Side-chain substitutions in a minibinder against a GIN domain

A binder lying across β-strands must find grip on a surface of small side chains, while satisfying the polar groups that it covers. The site considered here, on a putative auto-transporter adhesin head GIN domain-containing protein from Bacteroidales, mixes alanine, glycine and serine with tyrosines and several lysines. An 88-residue minibinder meets it with two helices. All structures and changes in binding are computed predictions, and none has been checked by experiment.

Target sequence: MKKVALFLAGLGFCLMSQAEEPVKNFYFAGYKAVFIPSDTFRVEVGNPELGTRKLKDGILSFTLKDASGKMPKDVVYIYTNDIHRISMSYSELIADQSFSVDSLSISLAAGSMGTMNVKAKYLHVSAGAGSQLILKGETDVLDCTTKGNSCVNTNELKVRKKECKE

Starting binder: GGKNFTKKQIKFAMDLVEFYKDEIEKSKDSPSYMETVYEQMMLVLARYISPKSKKKFKKAFEKKSAKKLKKELKKLYKKLEKKLKKLQ

Structure prediction before any mutation:
């Protein structure tokens, strides 16, 4: 299999994407992000010219050029078997199939909305600035914070252990 | 800034500032995480930040100082708060 140089950083960027650390941290501004369980890591971007894709130290980010105050205008599909962190602004999260994870952190802001189906030990959620998130599945521990007219719906989430905040 | 923001837009921006204060704090022990948060934060907050303030944010990021970044976010919050009161 031949390595191909990516034009923006040419050879270096392409080579790094072929031999990189596991990607478990995902950041989005202005995207509809669809997470699909898979044993093989793969990323598909709808319209690559609409934003920038950056990969550094296991952190993958997608930033739409004109994200502020707009509905998501592009989609990215993430095929993976592990997720540690998702952070979103002006975005939509779709993760309808269950992900089994140890610890997962989800942060939504700027009118982001979504659904996350997960089986976790530790689930940390922060929603602000008009964001809405539906959580499904189960977790041992849930740490959830909402601000700024935001909502995290846990009606379909089973939480097995008490929070130890006393 | 010289932009005319509505009350809703200012409150939304203030909520965003609080969100990024928390994201910066969460990133304080990881330079790569802080860089990603900083880059997206500056794009998301661009319309609310004066050119002079952008330079201060950049200096704080170059020092990798969560404390200084949060200080600049607090200054922005106060500016937005003053704008909100003027619309009362």
């Amino acid at each position: 299999m031949k390595k191909v140089a990516l034009f923006l950083a040419g050879l270096g960027f392409c080579l790094m994407s072929q031999a990189e650390e596991p990607v478990k941290n995902f950041y989005f501004a202005g995207y509809k992000a669809v997470f699909i369980p898979s044993d093989t890591f793969r990323v598909e971007v709808g319209n690559p010219e609409l934003g920038t894709r950056k990969l550094k130290d296991g952190i993958l980010s997608f930033t739409l050029k004109d994200a502020s105050g707009k509905m998501p205008k592009d989609v990215v599909y993430i095929y993976t078997n592990d997720i540690h962190r998702i952070s979103m602004s002006y975005s939509e999260l779709i993760a309808d199939q269950s992900f089994s994870v140890d610890s997962l952190s989800i942060s939504l802001a700027a009118g982001s909305m979504g659904t996350m189906n997960v089986k976790a030990k530790y689930l940390h959620v922060s929603a602000g600035a008009g964001s809405q998130l539906i959580l499904k599945g189960e977790t041992d521990v849930l740490d959830c914070t909402t601000k700024g007219n935001s909502c995290v719906n846990t009606n379909e989430l089973k939480v097995r252990k008490k929070e130890c905040k006393e | 800034g010289g932009k005319n923001f509505t009350k809703k837009q200012i409150k939304f921006a203030m909520d965003l500032v609080e969100f990024y204060k928390d994201e910066i704090e969460k990133s304080k022990d990881s330079p790569s995480y802080m860089e990603t948060v900083y880059e997206q934060m500056m794009l998301v907050l661009a319309r609310y930040i004066s050119p002079k303030s952008k330079k201060k944010f950049k200096k704080a990021f170059e020092k990798k100082s969560a404390k200084k970044l949060k200080k600049e976010l607090k200054k922005l919050y106060k500016k937005l708060e003053k704008k909100l009161k003027k619309l009362q």

Substitutions are always in the binder, and each mutant is built on and compared with the incumbent, the best design so far.

(1) Leu43Phe replaces a second-helix leucine that rests against the target's Thr63. The mutant is far superior by the score and becomes the incumbent. The ring keeps that contact and reaches the target's Ala29, Gly30, Leu64, Ala67, Met71 and Tyr90, probably filling a largely nonpolar hollow that leucine leaves open.

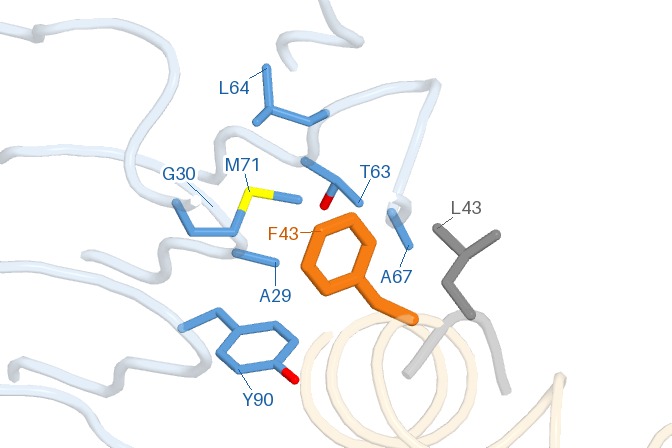
Leu43Phe among the target's Ala29, Thr63, Met71 and Tyr90, with the old side chain gray, the new one orange and target residues blue. The close-ups each come from a single predicted structure, whose polar contacts are dashed; the text counts only contacts that most of the models share.

(2) Glu39Gln removes the charge from a salt bridge with the target's Lys54. Predicted binding is essentially unchanged, and the incumbent stays. Glutamine only grazes the lysine, so this ion pair seems to contribute little.

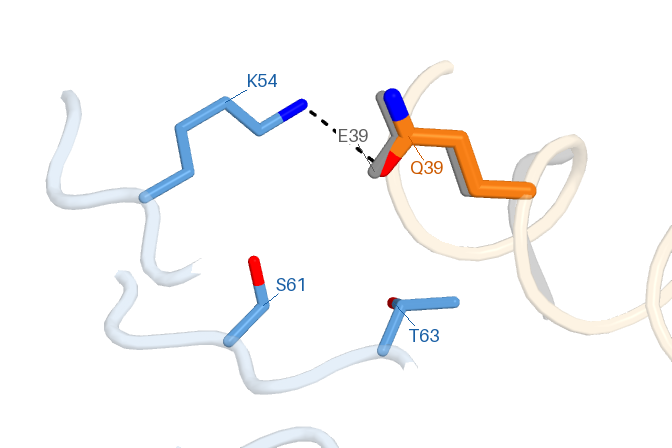
Glu39Gln beside the target's Lys54, Ser61 and Thr63.

(3) Asp15Leu and Gln40Leu are made together. Asp15 lies against the target's Ala129 and Gly148, while Gln40 hydrogen-bonds to the target's Ser87 side chain and the backbone of Phe28 and Ser87. The mutant is expected to be a much weaker binder. Both leucines find packing, but Leu40 cannot form hydrogen bonds through its side chain. Covering polar groups without partnering them is a plausible cost, although Leu15 may share the blame.

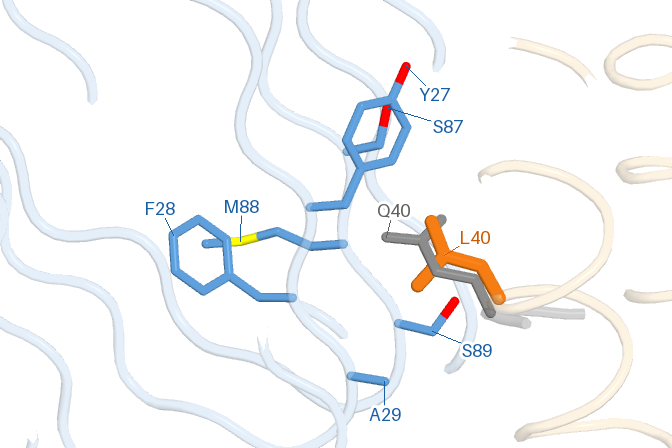
Gln40Leu near the target's Tyr27, Phe28 and Ser87.

(4) Phe43Leu takes the ring out of its hollow, and Lys64Gly alters a binder loop residue with no steady target contact. By the model, this mutant is less likely to bind. Leu43 touches only the target's Ala67, and Gly64 makes no lasting contact. Lost packing is the likely cause, as the first mutant suggests.

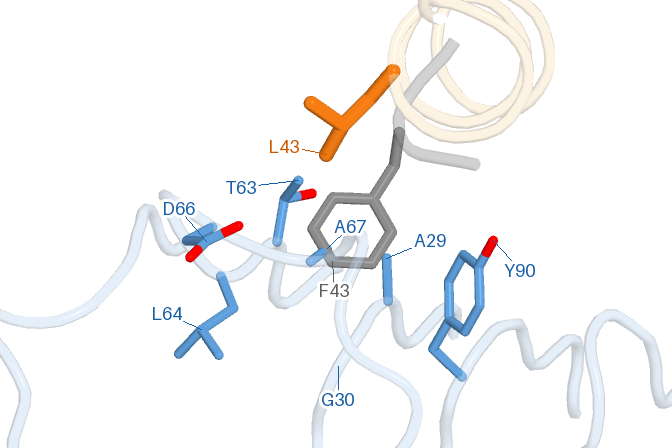
Phe43Leu with the target's Ala29, Thr63, Ala67 and Tyr90.

(5) Phe19Trp is combined with Phe43Leu, again at the hollow. Phe19, on the first helix, covers the target's strand segments Ser107 to Ala109 and Ser126 to Gly128. The result is far inferior by the score. Trp19 covers only the former segment, Leu43 touches only the target's Thr63, and the binder's Gln40 loses its bonds to the target backbone. Removing Phe43 probably explains part of the loss, leaving tryptophan's share uncertain.

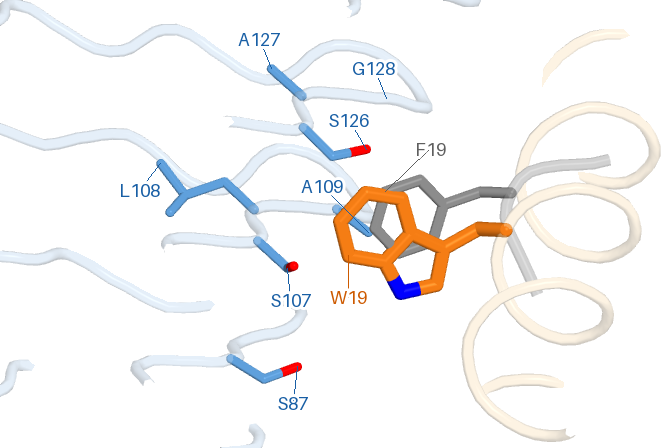
Phe19Trp over the target's Ser107 to Ala109 and Ser126 to Gly128.

(6) Phe12Gln and Asp15Arg change neighbors on the first helix. Phe12 packs against the target's Tyr90, Ala110 and Ala129, and Asp15 against its Ala129 and Gly148. Much weaker binding is predicted. Arg15 keeps the aspartate's contacts, whereas Gln12 retains only Ala129, now with a hydrogen bond to its backbone. That bond may poorly repay the lost aromatic surface, though the charge reversal could also matter.

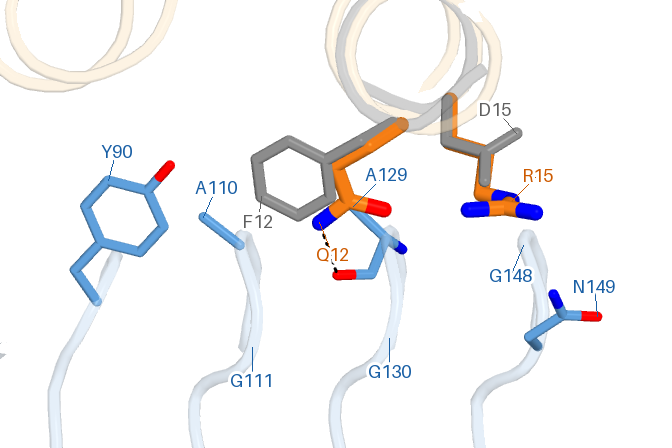
Phe12Gln and Asp15Arg near the target's Tyr90, Ala110, Ala129 and Gly148.

(7) Ser32Asn changes a hydrogen-bond partner of the target's Asp57, and Val37Ala shortens a residue that just brushes its Tyr27. The mutant is level with the incumbent by the score and is not kept. Asn32 preserves the bond and Ala37 has no steady contact, so little of importance appears to change.

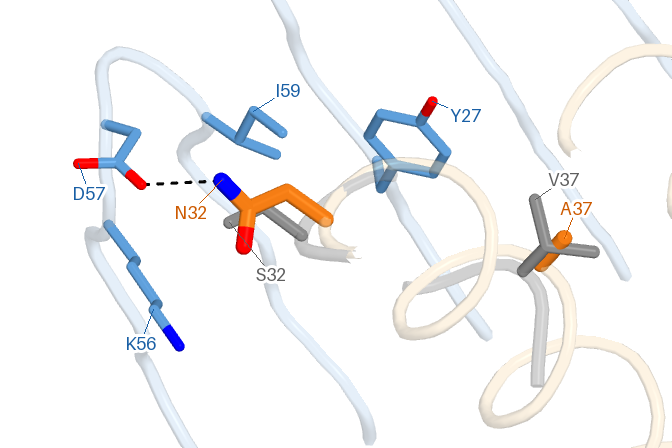
Ser32Asn and Val37Ala with the target's Tyr27 and Asp57.

(8) Phe19Trp, at the ring covering the two target strands, is now paired with Lys64Ala in the binder's noncontacting loop. The model finds this mutant more likely to bind, and both substitutions are carried forward. With Phe43 present, Trp19 spans both strands, while Ala64 stays clear of the target. A broad indole may suit these small residues, but the contacts resemble phenylalanine's and do not reveal which substitution helps.

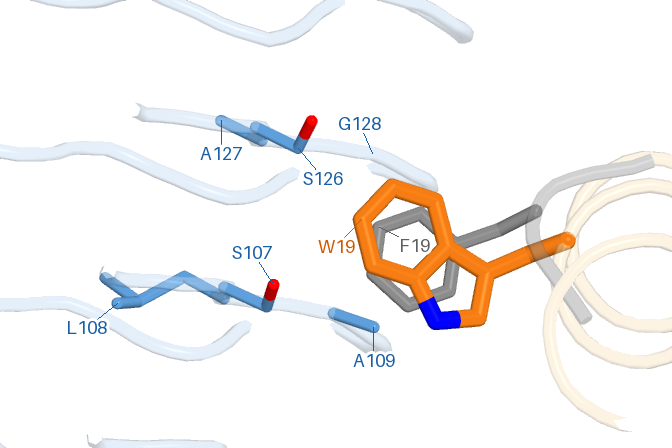
Phe19Trp against the target's Ser107, Ala109, Ser126 and Gly128.

(9) Phe12Lys replaces the ring on the target's Ala110 and Ala129, and Glu23Lys reverses the charge of a residue currently without a steady contact. The mutant is far less likely to bind, by the model. No reliable bound arrangement emerges, so its contacts cannot be read. Losing the ring and adding positive charge near a lysine-bearing surface are both possible causes.

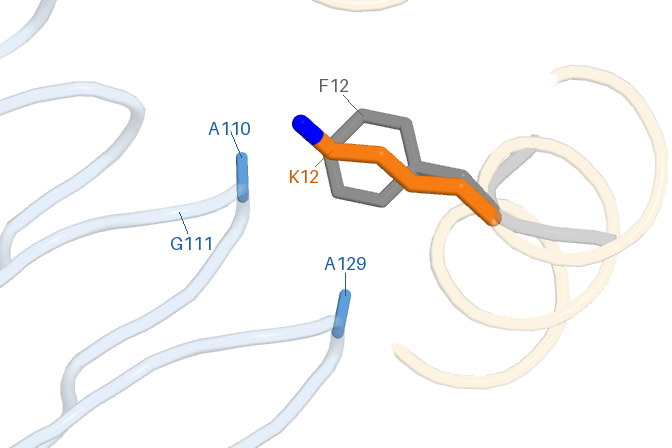
Phe12Lys, overlaid on the incumbent's pose, near the target's Ala110, Gly111 and Ala129.

(10) Glu35Asp and Glu39Leu alter two acids: Glu35 pairs with the target's Lys54 and Lys56, and Glu39 with Lys54. A much weaker binder is expected. Asp35 reaches only Lys56, and Leu39 scarcely meets Lys54. Since Glu39Gln alone is tolerated, the cost may come from leaving Lys54 with no acidic partner at all, or from placing a nonpolar group beside it.

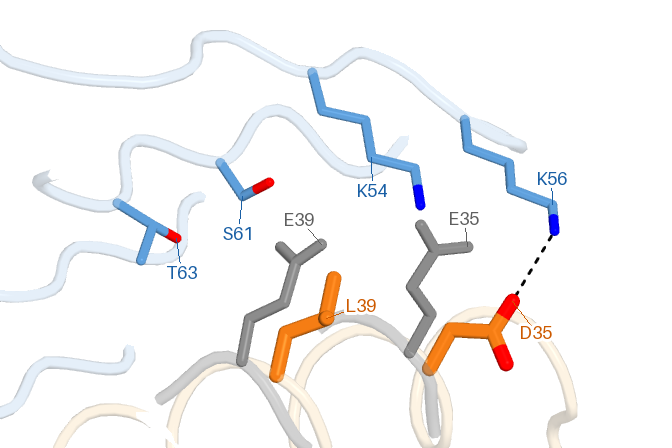
Glu35Asp and Glu39Leu facing the target's Lys54 and Lys56.

(11) Trp19Phe restores the smaller ring over the two strands, and Tyr33Phe removes the hydroxyl from a residue lying on the target's Tyr27. Binding is predicted to stay about the same, and the incumbent is retained. Phe19 still spans both strands, and Phe33 adds contacts with the target's Asn25, Ile59 and Arg85. Unless the effects cancel, either ring serves at each position, which cautions against crediting tryptophan alone for mutant 8.

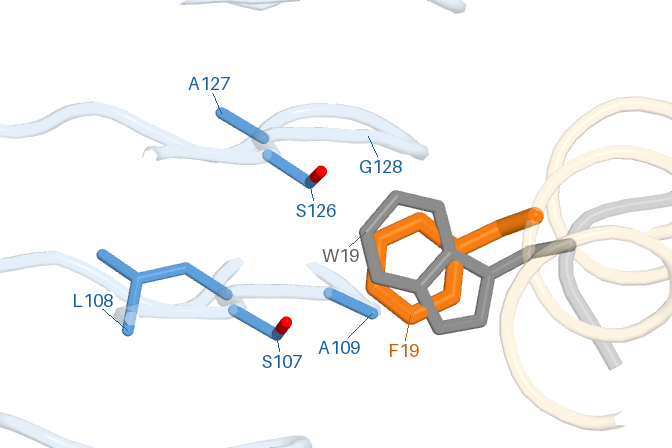
Trp19Phe above the target's Ser107 to Ala109 and Ser126 to Gly128.

(12) Phe12Tyr adds a hydroxyl to the ring on the target's Ala110 and Ala129, and Thr36Ala trims a residue touching its Tyr27 and Ile59. This mutant is superior by the score and becomes the incumbent. Tyr12 keeps the packing and hydrogen-bonds to the Ala110 backbone. Ala36 retains Tyr27, while the binder's Tyr33 now contacts the target's Ile59 and bonds to its Asn25. The gain could come from the hydroxyl, the repacking or both.

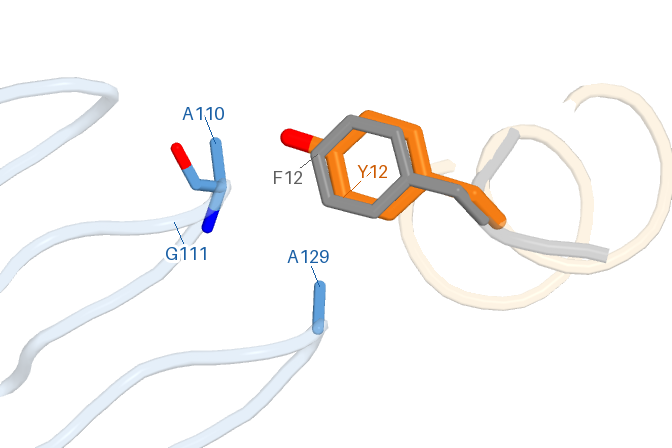
Phe12Tyr beside the target's Ala110, Gly111 and Ala129.

(13) Glu35Lys reverses the charge facing the target's Lys54 and Lys56, and Phe43Gly removes the side chain from the hollow. The model rates binding as far less likely. Lys35 sits near the like charge of Lys54, and Gly43 offers only a backbone hydrogen bond to the target's Ala67. Repulsion and an emptied hollow probably both contribute, and glycine may also loosen the helix.

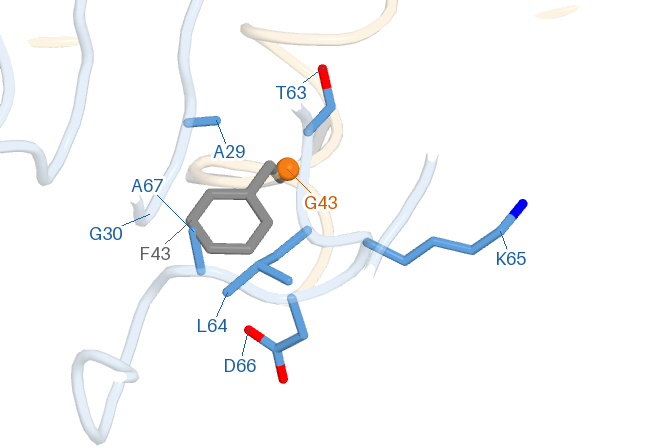
Phe43Gly with the target's Ala29, Thr63, Leu64 and Ala67.

(14) Asp15Gln changes a residue resting on the target's Ala129, and Glu35Asp shortens the acid between its Lys54 and Lys56. The score shows no real difference, so neither is adopted. Gln15 shifts to the target's Gly148, and Asp35 pairs with Lys54 alone. The shorter acid seems adequate while Glu39 remains.

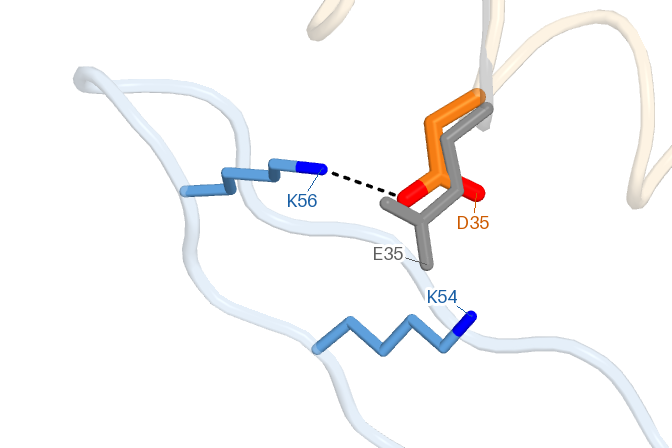
Glu35Asp next to the target's Lys54 and Lys56.

(15) Trp19Glu puts an acid in place of the ring spanning the two strands, and Glu35Gln neutralizes the partner of the target's Lys54 and Lys56. The mutant is expected to bind far more weakly. Glu19 forms a salt bridge with the target's Lys147 but packs only against its Ala109, and Gln35 hardly reaches either of its former partners. The new ion pair apparently cannot offset the combined losses.

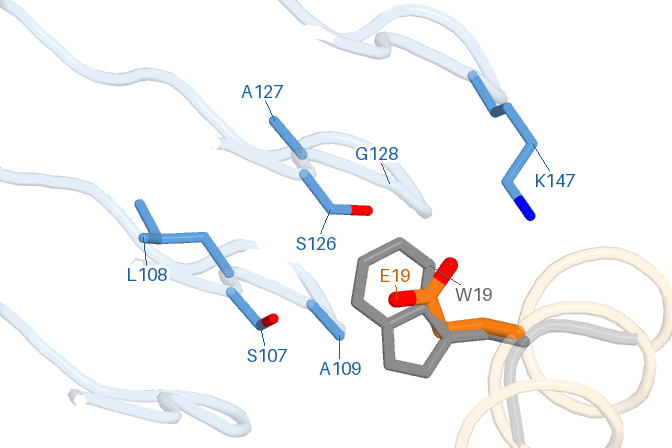
Trp19Glu near the target's Ala109, Ser126 and Lys147.

(16) Glu39Tyr replaces an acid that pairs with the target's Lys54 and now also hydrogen-bonds to its Thr63. The mutant is about as likely to bind, by the model, and the incumbent stands. Tyrosine packs against Lys54 and hydrogen-bonds to it, which may be a sufficient substitute.

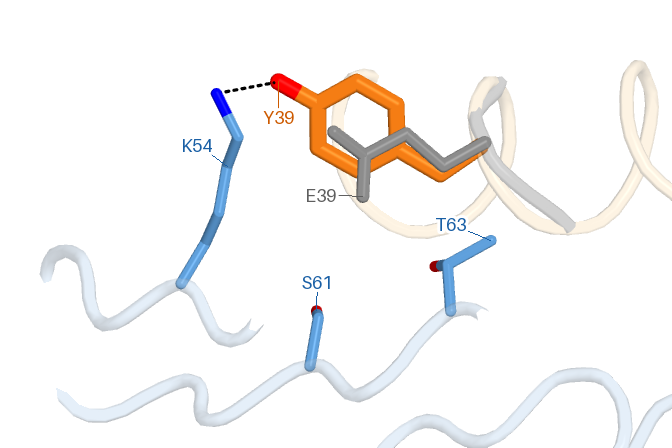
Glu39Tyr alongside the target's Lys54, Ser61 and Thr63.

(17) Glu39Leu and Gln40Leu replace adjacent polar residues, the first bonded to the target's Lys54 and Thr63, the second to its Phe28 and Ser87. The mutant is inferior by the score. Leu39 makes only glancing contact, while Leu40 packs broadly across the target's Tyr27 to Ala29 and Ser87 to Ser89. Packing seems not to replace the hydrogen bonds, although neither leucine is ever tested alone.

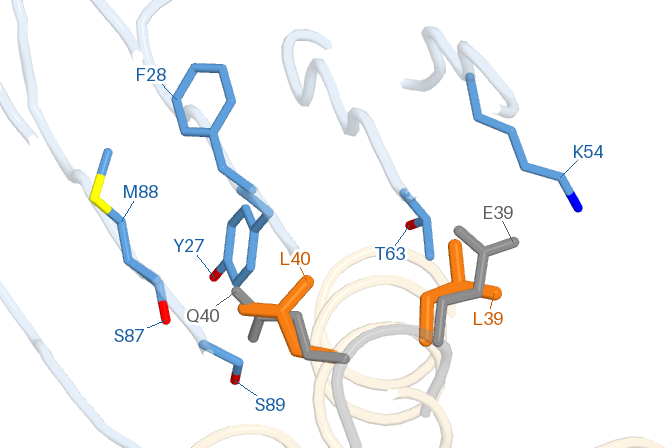
Glu39Leu and Gln40Leu with the target's Phe28, Lys54, Thr63 and Ser87.

(18) Glu39Gln again removes the charge beside the target's Lys54 and Thr63, this time in the later incumbent. No appreciable change in binding is expected, and the substitution is not kept. Glutamine only skims both residues, supporting the inference that this salt bridge is dispensable while Glu35 is present.

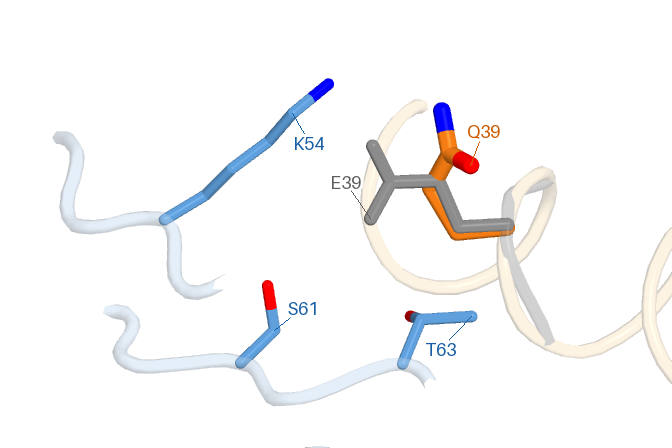
Glu39Gln close to the target's Lys54 and Thr63.

The best design overall is mutant 12, which carries Phe12Tyr, Phe19Trp, Thr36Ala, Leu43Phe and Lys64Ala. It is far superior to the start by the score, and its interface is predicted with confidence.

Final binder: GGKNFTKKQIKYAMDLVEWYKDEIEKSKDSPSYMEAVYEQMMFVLARYISPKSKKKFKKAFEKASAKKLKKELKKLYKKLEKKLKKLQ

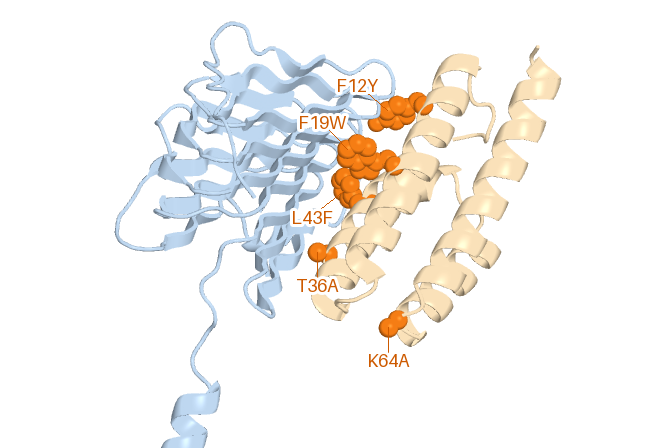
The final complex, with the target pale blue, the binder pale orange and side chains that differ from the start as orange spheres.

The predictions favor a binder that lays aromatic rings on this target's small residues. The clearest case is phenylalanine at binder position 43, in the hollow bordered by the target's Ala29, Thr63, Met71 and Tyr90. They also favor tryptophan or phenylalanine at 19, across the Ser107 and Ser126 strands, and a ring at 12, where tyrosine can bond to the target's Ala110 backbone.

Among the binder's polar residues, the predictions favor glutamine at 40 to satisfy the target's strand backbone, and an acid at 35 facing its Lys54 and Lys56. Position 39 accepts glutamate, glutamine or tyrosine. The choices to avoid, inferred mostly from paired substitutions, are smaller residues at 43, nonaromatic polar or charged residues at 12 and 19, leucine at 39 or 40, and loss or reversal of the charge at 35.